# An antibody interface on a DUF306 domain-containing protein from Algibacter

The surface covered by the antibody was chiefly an exposed loop of a DUF306 domain-containing protein from Algibacter, together with the edge of a neighbouring helix. The sequence studied may represent one domain of that protein, and the binder was an Fv, comprising heavy-chain and light-chain variable domains. All structures and binding effects described here were computed, and none was measured.

Target sequence: MKILSTLLFAMLVITSCGNKPNAEKLSGEFHIISLDQNSELPKNLTITFDAETKKISGFSGCNNFFGSFTVTDGVLQFGQMGSTRKMCAGDANKIETEMLQMLSKVNTFSFENDTLNLKVDDAILLKAKK

Starting design: VH: EVQLVESGGGLVQPGGSLRLSCAASGFTFSKVYMNWVRQAPGKGLEWVGFINKMGLGYTTEYSTSVKGRFTISRDNSKNTLYLQMNSLRAEDTAVYYCAREDRYERSIFWGQGTLVTVSS VL: DIQMTQSPSSLSASVGDRVTITCRASSSVEVYHWYQQKPGKAPKLLIYDASNLYSGVPSRFSGSGSGTDYTLTISSLQPEDFATYYCQQLSQFGDTFGQGTKLEIK

A model of the two together, with the target as the first chain:
């Protein structure tokens, strides 16, 4: 009975090709509309993707931040982040800390229409719109 | 109470090496930028370098006057900042301060400094 | 590197005088602070982010400016204000101090 072992190998290759998110849509400026279910946010939180250079930049509530991103086989990784060094009022510091910490955990993304979901596995960490 | 205590200063010959320490207490050390700033006798303040905080990768930056000769590091388990100084020159003679830069508390707190003298 | 040109380098003034110290950055500055330093002491923060008074600093100190030009003002000098003053710029790539302004009693 040597024939049953070879049929299971062929099915794993077919499923991996159809599930990759469209990385070409990671381009331009997105406005953050939620951080981990919190949608009471300052309206000027942003993340901008430069698809050509693979750079990001944005505003996290107090400071500007910048870094790089890679997309490989549907996995999204942000590189080391830099930030400007303003000393800001209390709520802006909380938002900044939360946003930057959540971005550091991101490993994938999805789109629901024009809404970008930045995710760790199946959990949505940030939602953003153009 | 916030405290920063620099140590390891002293007399060293040109071309020599010295390691400074800055012991920190009274705050969450990993969450702050740490800076080294020096002041030659009778002169102004000169920034030496910084090391970044948690969330920003603990990366370092240096003034052009020390880049390649000095190395900043931190040991968060010991709440200690370090400055490794190599290839020392007479113009490195100064009081060396560590400074805590805390964006959340909106404060910059300075130690009292340690004197480094580079002389033949 | 960004250069910070501070002026004047020294200044004589009397108790009660209004004093203005300026800094000019060689290019656009994102963050800047002002410090007071007395002989033999570590510097003390006075003004952060151009215009915000640090906790415990008397209200006679104020800061203003944007872009490349920044000002520290002391509205009515007190005996304890005779010191050296420094401006500082800060970025993700490092810091620069001005040369200092020594404020002396006339």
């Amino acid at each position: 009975m040597k024939i049953l072992s070879t049929l299971l190998f062929a099915m794993l290759v077919i499923t991996s090709c159809g599930n990759k998110p469209n990385a070409e849509k990671l381009s331009g400026e997105f406005h953050i509309i939620s951080l981990d279910q919190n949608s009471e946010l300052p309206k000027n939180l942003t993340i901008t993707f430069d698809a050509e250079t693979k750079k990001i930049s944005g505003f996290s509530g107090c400071n500007n931040f910048f870094g790089s991103f890679t997309v490989t086989d549907g996995v999204l990784q942000f590189g080391q982040m830099g930030s400007t060094r303003k000393m800001c009022a209390g709520d802006a510091n909380k938002i900044e800390t939360e946003m930057l910490q959540m971005l550091s955990k991101v490993n994938t993304f999805s789109f629901e229409n024009d809404t970008l979901n930045l995710k760790v596995d199946d959990a949505i960490l940030l939602k953003a719109k153009k | 109470e916030v405290q920063l205590v620099e140590s390891g200063g002293g007399l060293v010959q040109p071309g020599g090496s010295l390691r400074l320490s800055c012991a920190a207490s009274g705050f969450t050390f990993s969450k702050v930028y740490m800076n080294w700033v020096r002041q030659a006798p009778g002169k102004g303040l000169e920034w030496v370098g910084f090391i970044n905080k948690m969330g920003l990768g603990y990366t370092t930056e240096y003034s052009t006057s020390v880049k390649g000769r000095f190395t900043i590091s931190r040991d968060n388990s010991k709440n200690t900042l370090y400055l490794q100084m190599n290839s020392l020159r007479a113009e490195d003679t100064a009081v060396y301060y560590c400074a805590r830069e805390d964006r959340y508390e909106r404060s910059i707190f300075w130690g009292q400094g340690t004197l480094v003298t580079v002389s033949s | 590197d960004i250069q910070m040109t501070q002026s004047p380098s020294s200044l004589s003034a009397s108790v009660g005088d209004r004093v203005t110290i300026t800094c000019r950055a060689s290019s656009s500055v994102e963050v800047y602070h002002w410090y007071q330093q007395k002989p033999g002491k570590a510097p003390k923060l006075l003004i952060y982010d151009a215009s915000n008074l640090y906790s415990g600093v008397p209200s006679r100190f104020s800061g203003s400016g944007s872009g490349t030009d920044y000002t520290l003002t002391i509205s009515s000098l007190q005996p304890e204000d005779f010191a050296t003053y420094y401006c500082q710029q800060l970025s993700q790539f490092g810091d620069t101090f001005g040369q200092g302004t020594k404020l002396e009693i006339k």

Residues were numbered sequentially along each chain, not by an antibody convention. In the starting model, target Arg85 lay among heavy-chain Tyr33 and Phe50 and light-chain Leu90, forming salt bridges with heavy-chain Glu101 and light-chain Asp95. To one side, CDR-H2 covered target Met81 to Ser83; to the other, both chains met target Met87. A script chose the changes, and each candidate was built on and compared with the best design so far, termed the parent sequence.

## The surroundings of target Arg85

The heavy-chain Arg103His variant, altered in CDR-H3, was predicted to bind the target better. The arginine had hydrogen-bonded to target Ser83 and the Thr84 backbone, lain against Arg85 and formed a salt bridge with Glu96. Histidine gave up those polar contacts but stayed against target Arg85, reached Met87, bonded to the Lys86 backbone and used its own backbone to bond to Asn93. Heavy-chain Asn35 also gained a hydrogen bond to target Arg85. A compact, largely neutral ring may have suited this positively charged stretch better than another arginine. The change was carried forward.

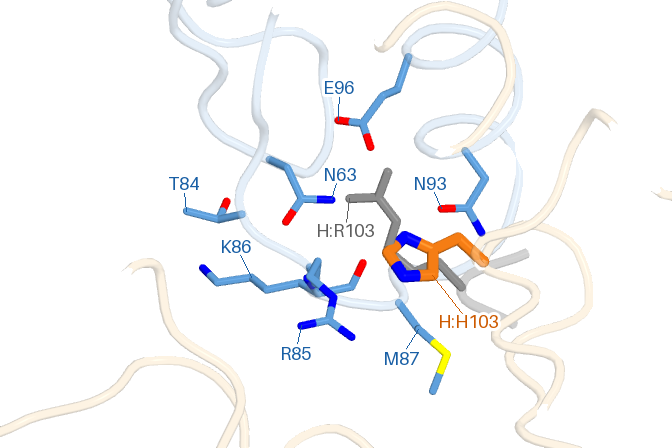
Heavy-chain Arg103His, with the old side chain in gray, the new one in orange and target residues, including Arg85, Lys86, Met87 and Glu96, in blue. Throughout, dashed lines are the polar contacts of just the one model drawn; the description keeps to bonds found in a majority of the models.

The next candidate combined heavy-chain Phe50Asp + light-chain Tyr48Leu, in CDR-H2 and the framework respectively; the predicted effect was inconsequential. Aspartate replaced aromatic packing on target Arg85 with a salt bridge, but light-chain Asp95 lost its own bridge to that residue. The shorter leucine scarcely reached target Met87, which the tyrosine had covered. Gains and losses may have cancelled, and the parent sequence was retained.

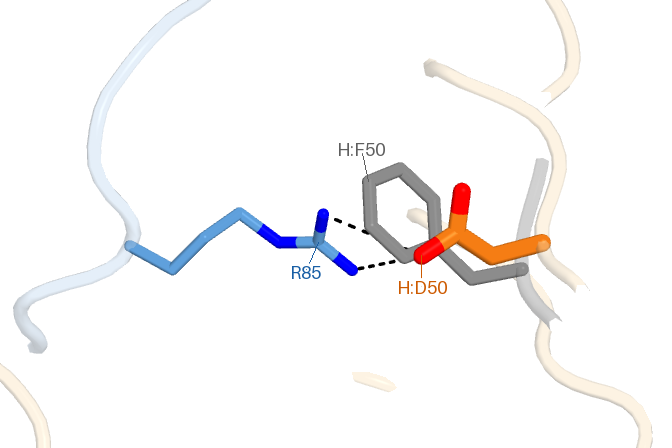
Heavy-chain Phe50Asp beside target Arg85.

With light-chain Val31Tyr in CDR-L1, predicted affinity held. Tyrosine rested against target Arg85 and Lys86 just as valine had. The position evidently had room for a ring, but the extra bulk found no new partner, and the change was not kept.

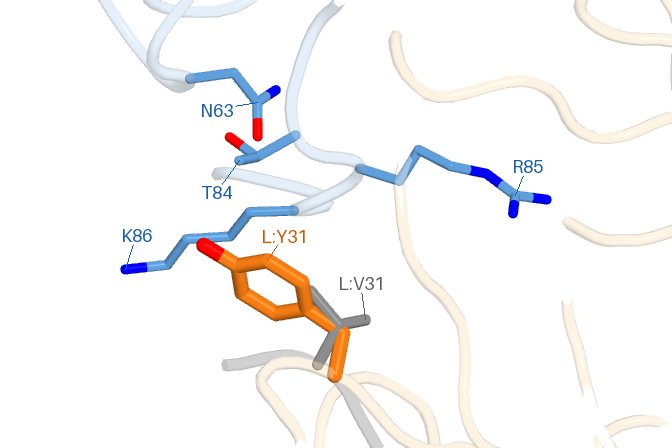
Light-chain Val31Tyr with target Thr84, Arg85 and Lys86.

The heavy-chain Glu101Tyr variant, in CDR-H3, was predicted to bind far more weakly and was set aside. The salt bridge to target Arg85 disappeared, and the tyrosine lay against Met87 instead, while heavy-chain His103 lost its contact with that methionine. An enclosed arginine generally benefits from a nearby countercharge, and the added nonpolar contact was apparently no substitute.

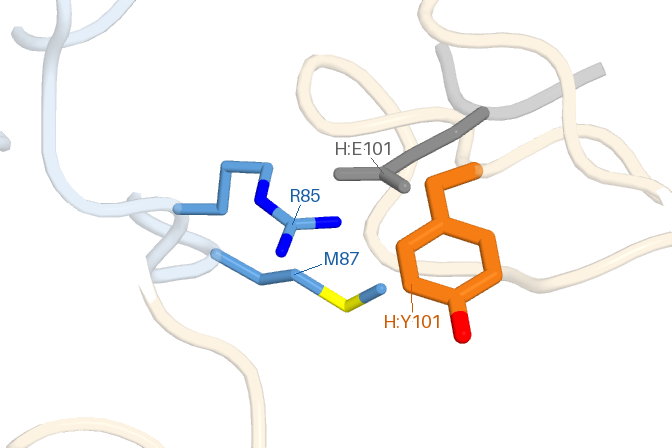
Heavy-chain Glu101Tyr with target Arg85 and Met87.

## The heavy-chain loops

For heavy-chain Lys31Pro + Asn52Ile, in CDR-H1 and CDR-H2, the computed effect was negligible. Neither lysine nor proline at position 31 made a lasting target contact, and isoleucine, like asparagine, only grazed target Met81. Heavy-chain Leu56 gained a backbone hydrogen bond to that methionine, while heavy-chain His103 lost its bond to target Lys86. Both altered sites seemed too peripheral to matter much, and the parent sequence stood.

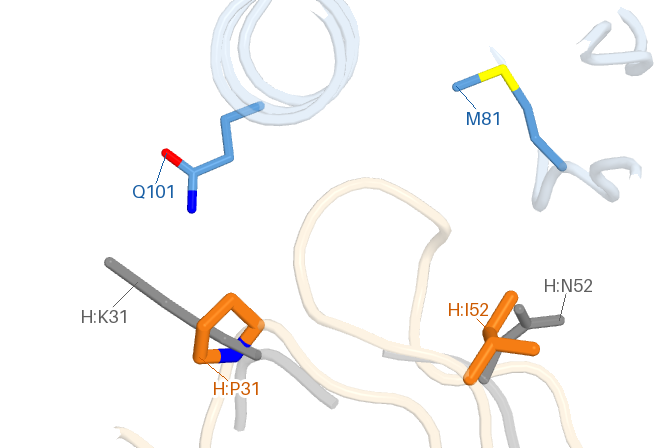
Heavy-chain Lys31Pro + Asn52Ile with target Met81 and Gln101.

As a result of heavy-chain Arg106Phe in CDR-H3, predicted affinity decreased, and the change was dropped. Phenylalanine touched the same target residues as arginine, namely Met87, Cys88 and Ala89, so the contacts did not explain the decline. Possibly a flexible, polar side chain was better suited than a rigid hydrophobic ring to the exposed backbone there.

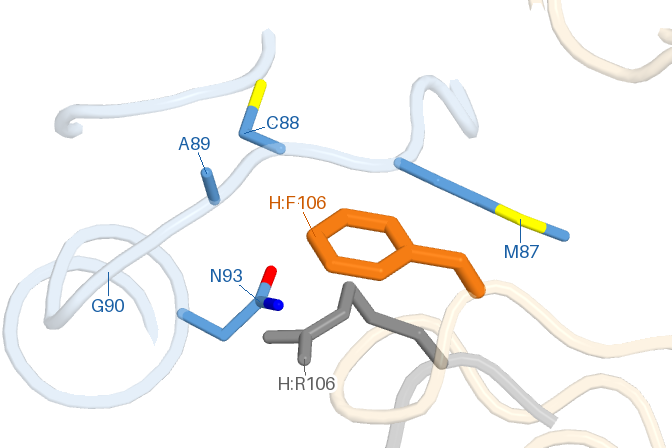
Heavy-chain Arg106Phe with target Met87, Cys88, Ala89, Gly90 and Asn93.

The heavy-chain Met54Phe + Tyr104Pro variant, altered in CDR-H2 and CDR-H3, was expected to bind much less well and was not retained. Phenylalanine preserved the methionine's contact with target Gln101. Whereas the tyrosine had reached target Lys94 in the helix, proline lay against Met87, Cys88 and Ala89, and heavy-chain His103 lost its backbone bond to target Asn93. Proline restricts backbone geometry and may have reshaped CDR-H3, although its effect was not isolated.

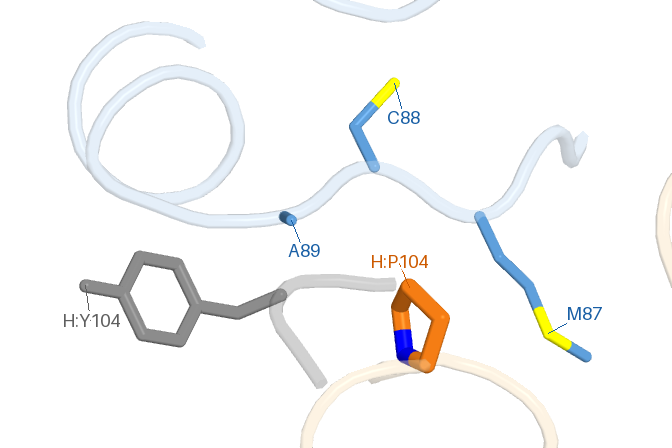
Heavy-chain Tyr104Pro with target Met87, Cys88 and Ala89, the old binder being superposed on the new pose.

Heavy-chain Phe50Gln + His103Tyr, again spanning CDR-H2 and CDR-H3, was strongly detrimental in the prediction and was discarded. Both new side chains hydrogen-bonded to target Arg85, and tyrosine kept the histidine's contacts with Met87 and Asn93. However, the phenylalanine's packing on target Arg85 and the histidine's bond to the Lys86 backbone were lost, as was the bond from heavy-chain Asn35. The new hydrogen bonds may not have compensated for a poorer fit, but neither change could be singled out.

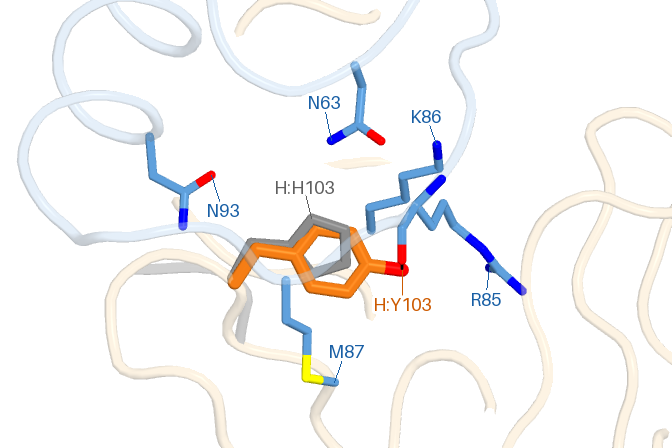
Heavy-chain His103Tyr with target Arg85, Lys86, Met87 and Asn93.

## CDR-L3 and the target loop

With light-chain Asp95Tyr in CDR-L3, predicted affinity was essentially unchanged. The salt bridge to target Arg85 gave way to a hydrogen bond and ring packing, and heavy-chain Asn52 bonded to the arginine in place of Asn35. This charge therefore appeared more replaceable than that of heavy-chain Glu101. The parent sequence was kept.

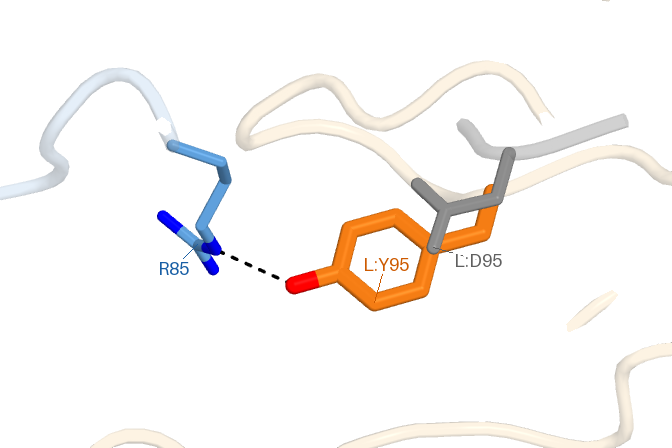
Light-chain Asp95Tyr beside target Arg85.

The light-chain Leu90Trp variant, also in CDR-L3, was predicted to bind less well and was not adopted. Tryptophan maintained the leucine's contact with target Arg85 and extended to Thr84, while heavy-chain Leu56 lost touch with target Leu100. The large indole may have displaced the target slightly, so that a local gain was paid for elsewhere.

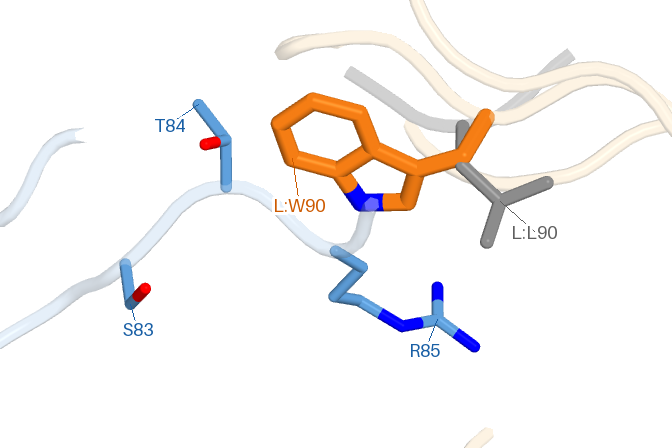
Light-chain Leu90Trp with target Ser83, Thr84 and Arg85.

For heavy-chain Leu56Phe + light-chain Asp95Tyr, in CDR-H2 and CDR-L3, the computed effect was severely detrimental, and the pair was rejected. The leucine had touched target Met81, Ser83 and Leu100, whereas phenylalanine retained only Leu100. Tyrosine again replaced a salt bridge to target Arg85 with a hydrogen bond and packing, but this time heavy-chain Glu101 also lost its bridge. Since light-chain Asp95Tyr alone had been tolerated, the loss pointed to the phenylalanine in this setting, or to the combination.

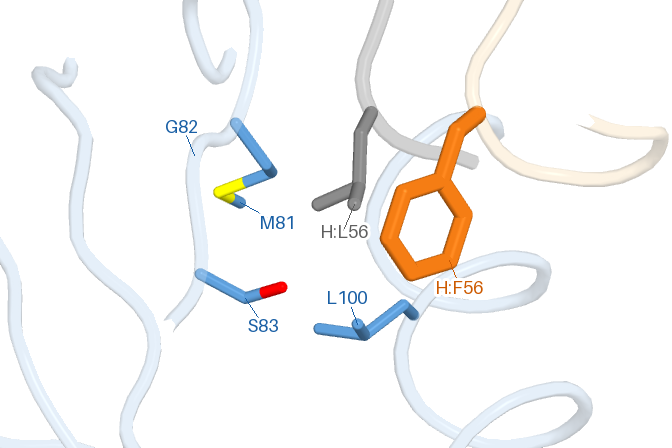
Heavy-chain Leu56Phe with target Met81, Gly82, Ser83 and Leu100.

## The flanks of the loop and the adjoining helix

As a result of heavy-chain Gly55Phe + Arg106Gln, in CDR-H2 and CDR-H3, predicted affinity increased. The glycine had barely reached the target helix, whereas phenylalanine lay against its Thr97, Leu100 and Gln101. Glutamine preserved the arginine's contacts with target Met87 and Ala89 and hydrogen-bonded to the Cys88 backbone. Covering the helix and satisfying exposed backbone were both plausible benefits, though their shares could not be separated. Both changes entered the parent sequence.

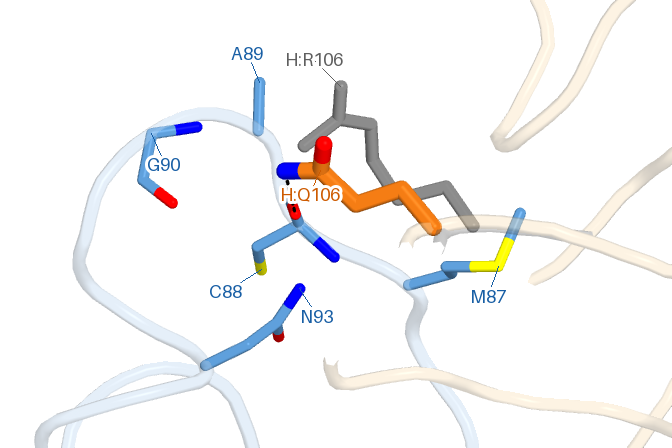
Heavy-chain Arg106Gln with target Met87, Cys88, Ala89 and Gly90.

The heavy-chain Thr59His + Glu101Trp variant, altered in CDR-H2 and CDR-H3, was predicted to bind far worse and was set aside. In the parent sequence, the threonine had touched target Gln80 and the glutamate had paired with Arg85. The variant gave no reliable binding arrangement, so its contacts could not be interpreted. The outcome was consistent with the earlier cost of an aromatic residue at heavy-chain position 101, although the histidine may have contributed.

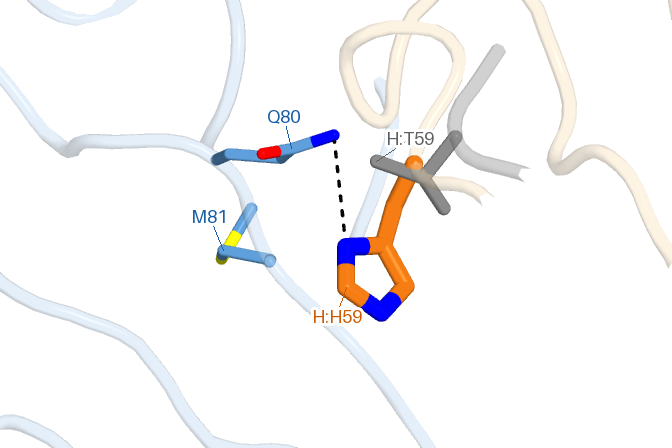
Heavy-chain Thr59His with target Gln80 and Met81.

Heavy-chain Leu56Phe + light-chain Val31Phe, in CDR-H2 and CDR-L1, was beneficial in the prediction. Heavy-chain Phe56 kept the leucine's contacts with target Met81, Gly82 and Ser83 and added Leu100, while light-chain Phe31 added target Thr84 to the valine's Arg85 and Lys86. Heavy-chain Phe55 left target Thr97, met Met81 and Ser104, and formed a backbone hydrogen bond to Gln80. The adjacent rings may have jointly covered the hydrophobic patch between loop and helix. Unlike the earlier heavy-chain Leu56Phe candidate, this one contained heavy-chain Phe55 and retained light-chain Asp95, suggesting that context mattered. Neither change could be credited alone, and both were carried forward.

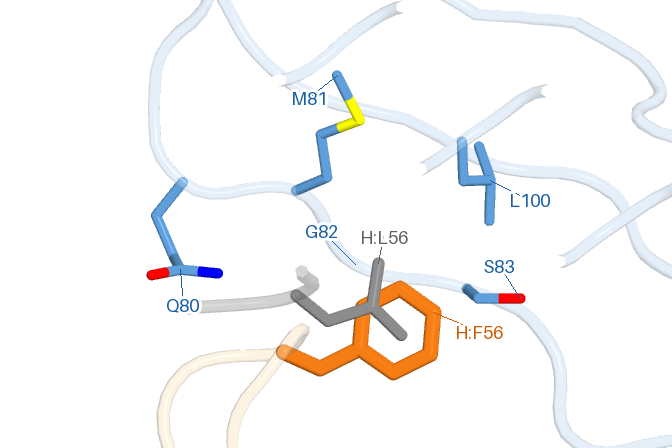
Heavy-chain Leu56Phe with target Met81, Gly82, Ser83 and Leu100.

With heavy-chain Phe50Lys + Gly57Tyr, both in CDR-H2, predicted affinity fell sharply, and the parent sequence stood. Lysine lay against target Arg85, as phenylalanine had, but brought a like charge close to it. Where glycine had only brushed target Gln80, tyrosine contacted Gly79 and Met81 and bonded to the Phe78 backbone. Meanwhile, heavy-chain Phe55 lost its bond to target Gln80, and heavy-chain Phe56 left target Leu100. Repulsion, disturbance of CDR-H2, or both could have been responsible.

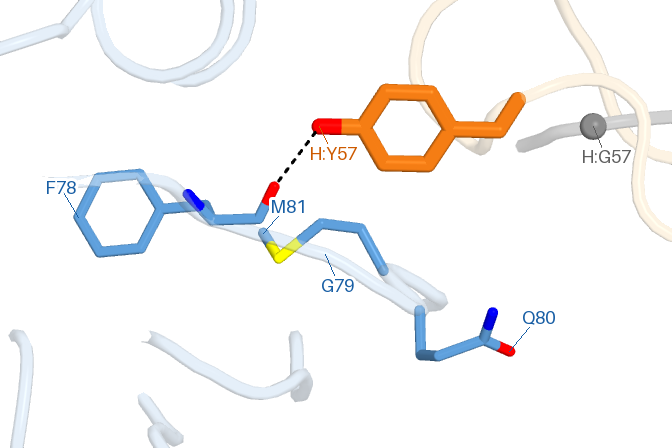
Heavy-chain Gly57Tyr with target Phe78, Gly79, Gln80 and Met81.

The heavy-chain Ser107Leu + light-chain Tyr48Phe variant, altered in CDR-H3 and the framework, was expected to bind much more weakly and was not kept. The serine had lain at the fringe of target Met87, and the tyrosine had covered Met87 and Ala89. The modelled complex was too uncertain to explain the loss. Because leucine had been tolerated at light-chain position 48 in an earlier pair, added bulk in CDR-H3 was a reasonable but unproven suspect.

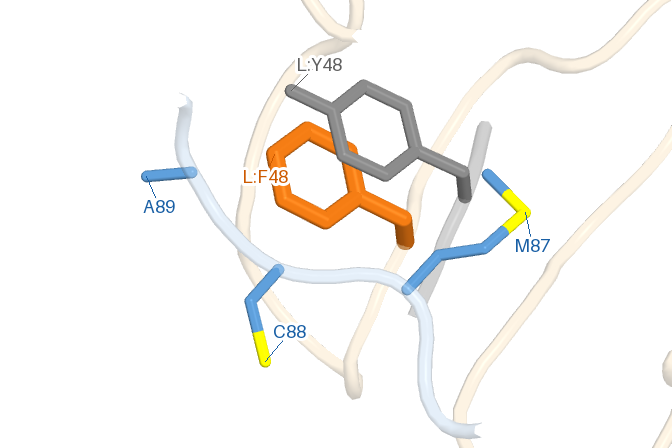
Light-chain Tyr48Phe with target Met87, Cys88 and Ala89.

For heavy-chain Phe56Val + Tyr104Pro, in CDR-H2 and CDR-H3, the predicted effect was strongly detrimental, and the pair was discarded. The phenylalanine had spanned target Met81 to Ser83 and Leu100, and the tyrosine had rested on Lys94 and Thr97. No dependable pose emerged, but shortening both side chains may have released the helix. Proline at this position had also accompanied a large predicted loss earlier, though it was never tested alone.

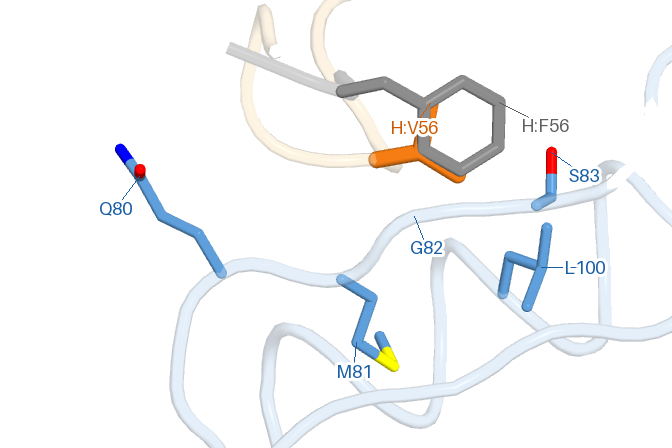
Heavy-chain Phe56Val with target Met81, Gly82, Ser83 and Leu100.

## The interface as a whole

The best design carried heavy-chain Gly55Phe + Leu56Phe + Arg103His + Arg106Gln and light-chain Val31Phe. It was predicted to bind far better than the starting design, and its interface was modelled with confidence.

Final design: VH: EVQLVESGGGLVQPGGSLRLSCAASGFTFSKVYMNWVRQAPGKGLEWVGFINKMFFGYTTEYSTSVKGRFTISRDNSKNTLYLQMNSLRAEDTAVYYCAREDHYEQSIFWGQGTLVTVSS VL: DIQMTQSPSSLSASVGDRVTITCRASSSVEFYHWYQQKPGKAPKLLIYDASNLYSGVPSRFSGSGSGTDYTLTISSLQPEDFATYYCQQLSQFGDTFGQGTKLEIK

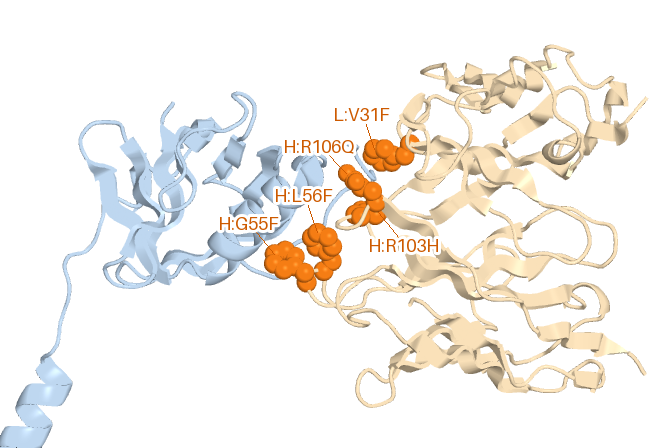
The final complex, with the target in pale blue, the binder in pale orange and side chains differing from the start as orange spheres.

The predictions favored an acidic and aromatic enclosure for target Arg85. Heavy-chain Glu101 appeared to be the principal countercharge, supported by the more replaceable light-chain Asp95, with heavy-chain Tyr33 and Phe50 and light-chain Phe31 alongside. At heavy-chain position 103, histidine was preferred to arginine, the only gain traced to a single change.

On the flanks, the favored design placed aromatic rings at heavy-chain positions 55 and 56 over target Met81 and Leu100, and kept heavy-chain Tyr104 against the helix. Heavy-chain Ile108 and light-chain Tyr48 provided nonpolar cover for target Met87, while the polar heavy-chain Gln106 bonded to the backbone of target Cys88 and Gly90.

The predictions disfavored aromatic residues at heavy-chain positions 101 and 106 and tryptophan at light-chain position 90. On the weaker evidence of paired changes, they also argued against lysine at heavy-chain position 50, tyrosine at 103, proline at 104 and leucine at 107. Added contacts were not sufficient in themselves: the favored changes extended the interface while preserving the salt bridges to target Arg85.